# Mutating a nanobody against a RelE/ParE family toxin

The target is a type II toxin-antitoxin system RelE/ParE family toxin from Bacillota.

Target sequence: MKFQIELTERADRDLRNIFLYIALDLGSSKNAEKQVNRLWTAIHSLNELPERYRRYEKEPWYSRGIRIFPIDNYVALYIPYTEEQIVRIVMIMYSGRDISEQLNMV

Starting nanobody, numbered sequentially along the chain: QVQLVESGGGLVQAEGSLRLSCLVSGDLFSIALLGWYRQAPGKQREFVARINHRDSTKYADSVRGRFTISKDNSKKTLYLQMGSLQPEDTAVYYCRLMDLGDYWGQGTQVTVSS

Every structure and outcome here is a computer prediction, and none is an experimental measurement.

## Step 1: Met98Arg

Met98, in the nanobody's CDR3 loop, makes a backbone hydrogen bond to the target's Arg88. Replacing it with arginine is predicted to boost binding.

In place of that bond, Arg98 lies against the target's Tyr81 and forms a salt bridge with its Glu84, which also gains a hydrogen bond from the nanobody's Tyr37. A long, positive side chain probably suits this pairing of an aromatic ring and an acid. This design becomes the parent, on which further mutations are made.

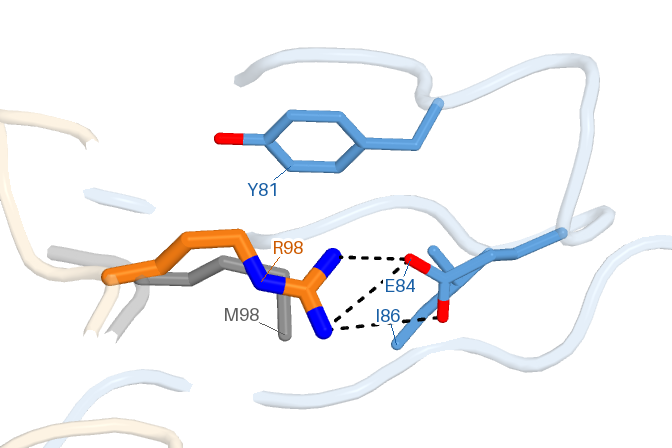
Met98Arg, with the old side chain in gray, the new one in orange, and the target's Tyr81, Glu84 and Ile86 in blue. Throughout, dashed lines are the polar contacts of just the one model drawn; the text follows the consensus of the predictions, so the two can differ.

## Step 2: Gly101Pro

Gly101 in CDR3 only grazes the target's Arg64. With proline here, predicted binding is much weaker, and the nanobody has no reliable placement on the toxin. Proline restricts the backbone, so it may rule out a loop shape that glycine allows. Gly101 stays.

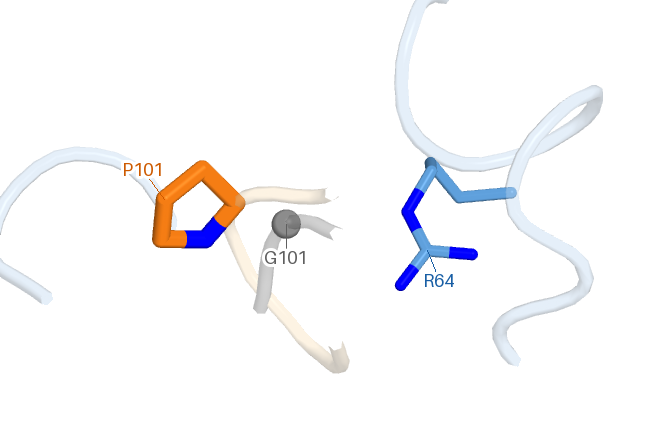
Gly101Pro, shown with the target's Arg64.

## Step 3: Ile31Leu

Ile31 in CDR1 rests against the target's Glu9, and leucine moves its branch one carbon farther from the backbone. The mutation is expected to hurt badly and is dropped. No dependable complex emerges to explain why, but since the two residues share size and greasiness, shape is the likely issue.

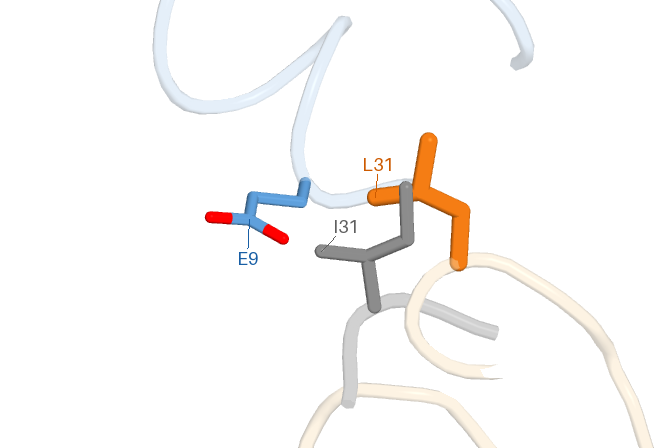
Ile31Leu beside the target's Glu9.

## Step 4: Leu33Gln

Polar glutamine replaces Leu33, a CDR1 residue that leans on the target's Arg88. The variant is expected to be a far weaker binder than the parent, and its position on the target is uncertain. Leucine may offer a nonpolar surface for the arginine to lie on, which an amide would replace poorly. The parent keeps Leu33.

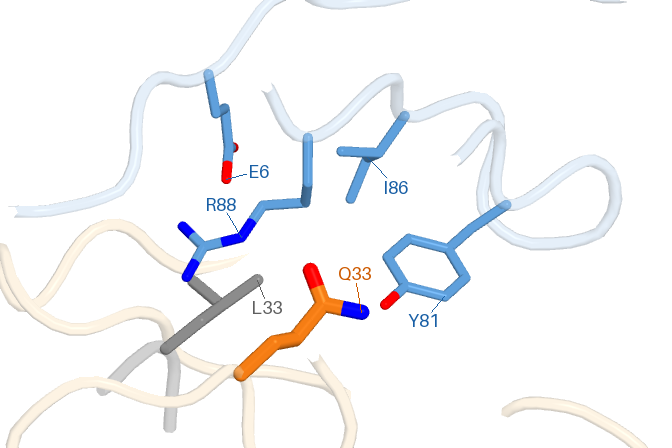
Leu33Gln with target residues Glu6, Tyr81, Ile86 and Arg88.

## Step 5: Ile31Arg

This step puts a positive charge where the nanobody's Ile31 meets the target's acidic Glu9. Predicted binding is weaker, so isoleucine remains. There is no trustworthy bound arrangement, and thus no evidence of a new salt bridge. Together with the leucine result, this suggests that compact shape matters more here than an opposite charge.

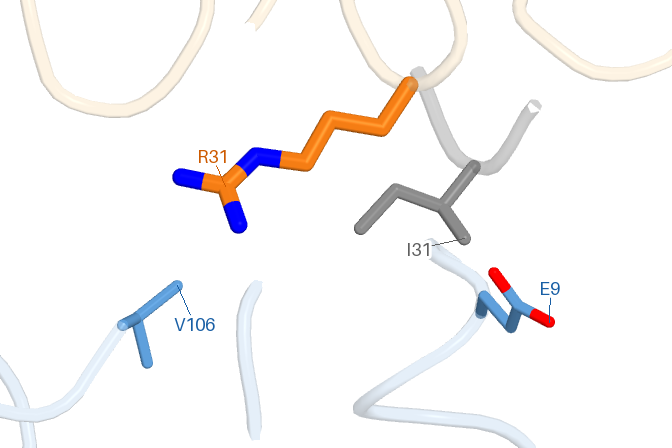
Ile31Arg with the target's Glu9 and Val106.

## Step 6: Arg98Leu

The parent's Arg98 touches the target's Tyr81 and pairs with its Glu84. Substituting leucine is predicted to diminish binding sharply, leaving no convincing complex. A shorter, uncharged side chain cannot make the salt bridge, which plausibly accounts for part of the loss. Arginine is retained.

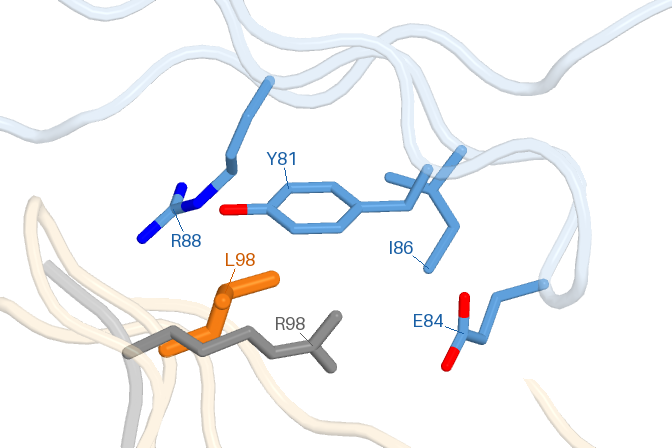
Arg98Leu among target residues Tyr81, Glu84, Ile86 and Arg88.

## Step 7: Arg98Tyr

Tyrosine brings a ring and a hydroxyl to the spot where the nanobody's Arg98 engages the target's Tyr81 and Glu84. This is expected to hurt, and the parent is unchanged. The new contacts cannot be read with confidence, but a large ring that can hydrogen bond apparently does not make up for arginine's charge and flexible reach.

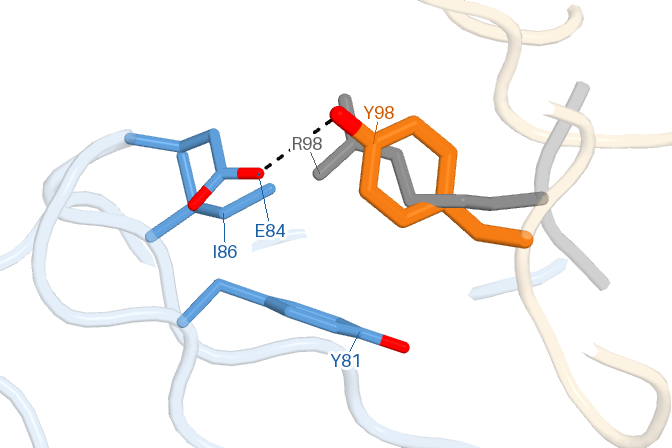
Arg98Tyr with the target's Tyr81, Glu84 and Ile86.

## Step 8: Gly101Thr

The nanobody's Gly101, in marginal contact with the target's Arg64, becomes threonine. The result is expected to be a much weaker binder, with no settled position on the target, and is set aside. Since proline and threonine both fare poorly, the loop may depend on glycine's flexibility or lack room for a side chain.

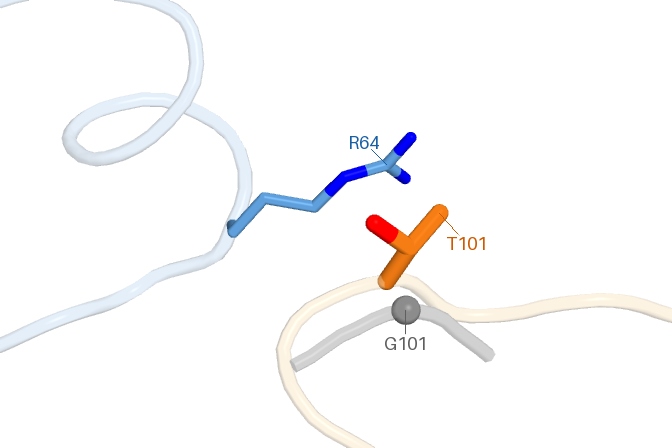
Gly101Thr near the target's Arg64.

## Step 9: Leu33Ile + Asn52Arg

Two nanobody residues change together: Leu33, which sits against the target's Arg88, and Asn52 in CDR2, which in this parent just brushes the target's Glu6. Predicted binding is far weaker, and neither mutation is kept.

The variant cannot be placed reliably. Isoleucine's branching could spoil the packing, or arginine could be too bulky at position 52, but this step cannot separate the two effects.

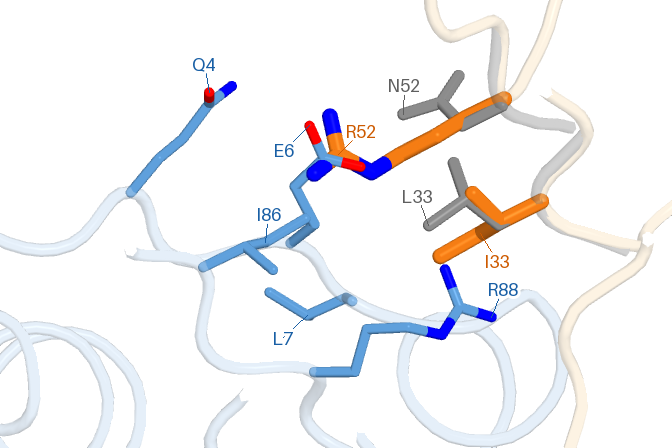
Leu33Ile + Asn52Arg laid onto the parent's pose, with target residues Gln4, Glu6, Leu7, Ile86 and Arg88.

## Step 10: His53Trp

His53 in CDR2 lies over the target's Thr8 and Glu9 and hydrogen bonds to its Asp12. Enlarging it to tryptophan is predicted to boost binding greatly.

Trp53 covers all three of those residues and forms a hydrogen bond to the backbone of the target's Leu7. Elsewhere, the nanobody's Asp99 gains a backbone hydrogen bond to the target's Arg88, while the nanobody's Arg50 loses its salt bridge to the target's Glu6. The gain probably comes from the indole ring, which combines a broad packing surface with a hydrogen bond donor. This is the new parent.

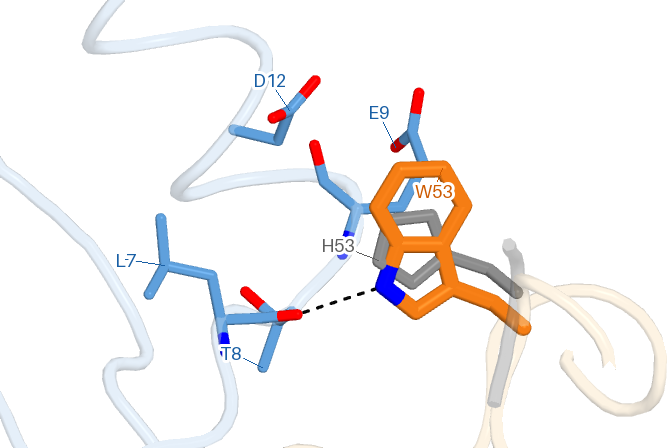
His53Trp with the target's Leu7, Thr8, Glu9 and Asp12.

## Step 11: Leu100Tyr

Leu100 in CDR3 nestles against a hydrophobic patch formed by the target's Trp61, Val90, Leu103 and Val106. With tyrosine in its place, predicted binding is essentially unchanged.

Tyr100 keeps both valines but trades Trp61 and Leu103 for the target's Thr8 and Arg10, hydrogen bonding to Thr8. The nanobody's Arg50 and Arg96 lose their salt bridges to the target's Glu84, and Asp99 loses its backbone bond to the target's Arg88. In return, nanobody residues Leu33, Arg50 and Lys58 pick up the target's Tyr81, Glu6 and Glu84 backbone, respectively. The gains and losses seem to cancel, and Leu100 stays.

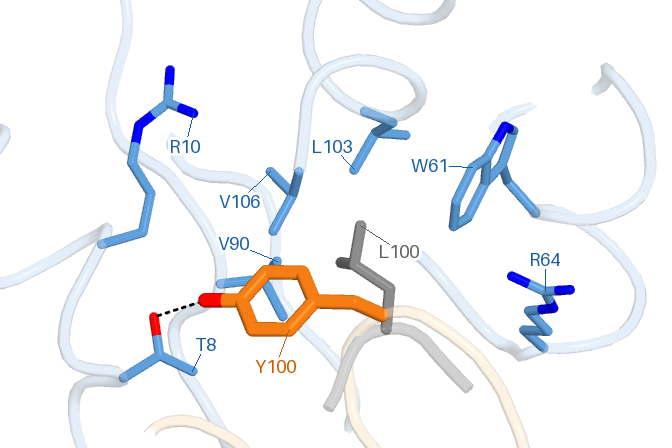
Leu100Tyr with target residues Thr8, Arg10, Trp61, Arg64, Val90, Leu103 and Val106.

## Step 12: Asn52Lys + Trp53Ile

In the parent's CDR2, Asn52 now hydrogen bonds to the target's Glu6, while Trp53 contacts the target's Leu7 backbone, Thr8, Glu9 and Asp12. Changing them to lysine and isoleucine is expected to hurt severely, and the pair is discarded.

No credible binding geometry is found. Isoleucine lacks tryptophan's flat surface and side-chain donor, a plausible cause, though the lysine could also be responsible.

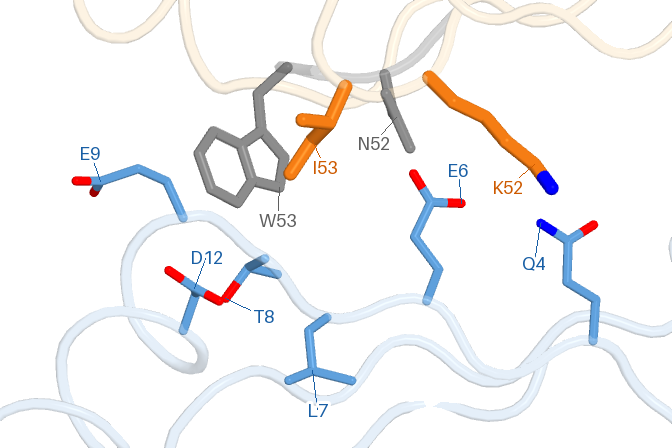
Asn52Lys + Trp53Ile laid onto the parent's pose, with the target's Gln4, Glu6, Leu7, Thr8, Glu9 and Asp12.

## Step 13: Leu28Gln + Ile31Val

Both mutations fall in CDR1, where Leu28 has no consistent contact with the target and Ile31 touches the target's Glu9. Together they are expected to help, and both pass into the parent.

Val31 still rests on Glu9, and Gln28 finds no lasting partner on the target, so the contacts do not explain the gain. Valine keeps isoleucine's branch next to the backbone, which leucine and arginine lack, and glutamine may suit an exposed position. Neither can be credited alone.

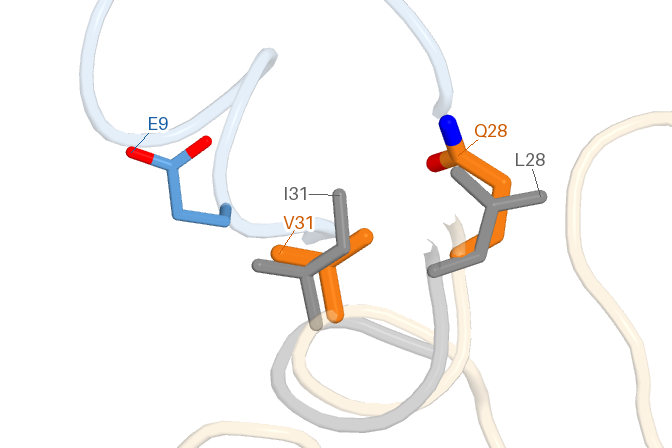
Leu28Gln + Ile31Val, shown with the target's Glu9.

## Step 14: Arg96Asn

Arg96 in CDR3 forms a salt bridge with the target's Glu84. Swapping it for asparagine is predicted to diminish binding substantially.

Asn96 makes no stable contact with the target, and Glu84 also loses its packing against the nanobody's Phe47 and its salt bridge with the nanobody's Arg50. Arg96 therefore seems to hold a wider set of interactions together, and it stays.

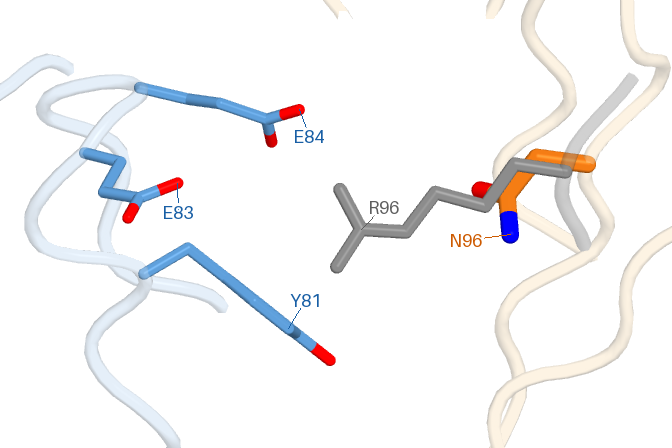
Arg96Asn with the target's Tyr81, Glu83 and Glu84.

## Step 15: Arg96Leu

Here the nanobody's Arg96, paired with the target's Glu84, gives way to nonpolar leucine. The variant is expected to be a weaker binder and is not carried forward.

Leu96 has no steady hold on the target, and the same Phe47 and Arg50 contacts disappear. The nanobody's Arg98 gains packing against the target's Arg88, which may soften the loss relative to asparagine. Both results suggest that this position needs arginine's charge and length.

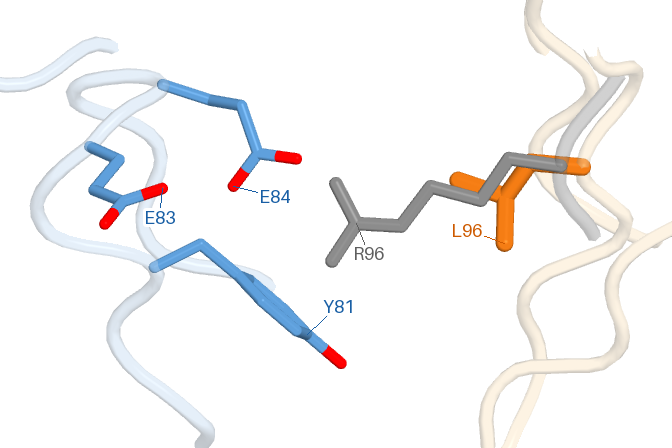
Arg96Leu alongside target residues Tyr81, Glu83 and Glu84.

## Step 16: Arg98Ser

Small, polar serine replaces the nanobody's Arg98, the partner of the target's Tyr81 and Glu84. Predicted binding is much weaker, with no well-defined complex, so Arg98 remains. Serine probably reaches neither partner, and like methionine, leucine and tyrosine, it has no charge to offer Glu84.

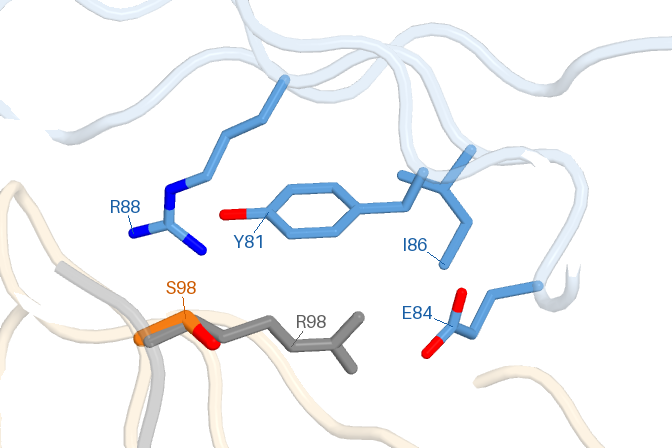
Arg98Ser with the target's Tyr81, Glu84, Ile86 and Arg88.

## The resulting design

The best design carries Leu28Gln + Ile31Val + His53Trp + Met98Arg. It is expected to be a much stronger binder than the starting nanobody, although confidence in its modelled interface is only moderate.

Final sequence: QVQLVESGGGLVQAEGSLRLSCLVSGDQFSVALLGWYRQAPGKQREFVARINWRDSTKYADSVRGRFTISKDNSKKTLYLQMGSLQPEDTAVYYCRLRDLGDYWGQGTQVTVSS

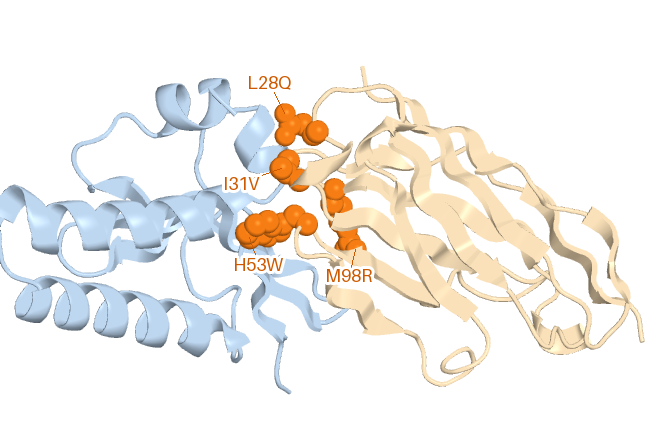
The whole final complex, with the target in pale blue, the nanobody in pale orange and the side chains that differ from the start as orange spheres.

## What this target wants from a binder

The predictions favor long, positive side chains around the target's Glu84. The nanobody's Arg50, Arg96 and Arg98 form salt bridges with it, supported by framework residues Tyr37 and Phe47. Every neutral alternative tried at 96 or 98 gives weaker predicted binding than arginine.

Over the target's Thr8, Glu9 and Asp12, they favor a broad aromatic ring with a hydrogen bond donor, supplied by the nanobody's Trp53. Its neighbors Asn52 and Arg54 bond to the target's Glu6 and Asp12, respectively. On the hydrophobic patch around the target's Val90, leucine and tyrosine at nanobody position 100 do about equally well.

Elsewhere on the nanobody, the predictions favor compact valine or isoleucine at 31, leucine over glutamine at 33, and glycine over proline or threonine at 101. They argue against adding positive charge simply because a target acid is nearby: arginine at 31 is expected to hurt, as are both double mutations that put arginine or lysine at 52, although that position is never changed alone.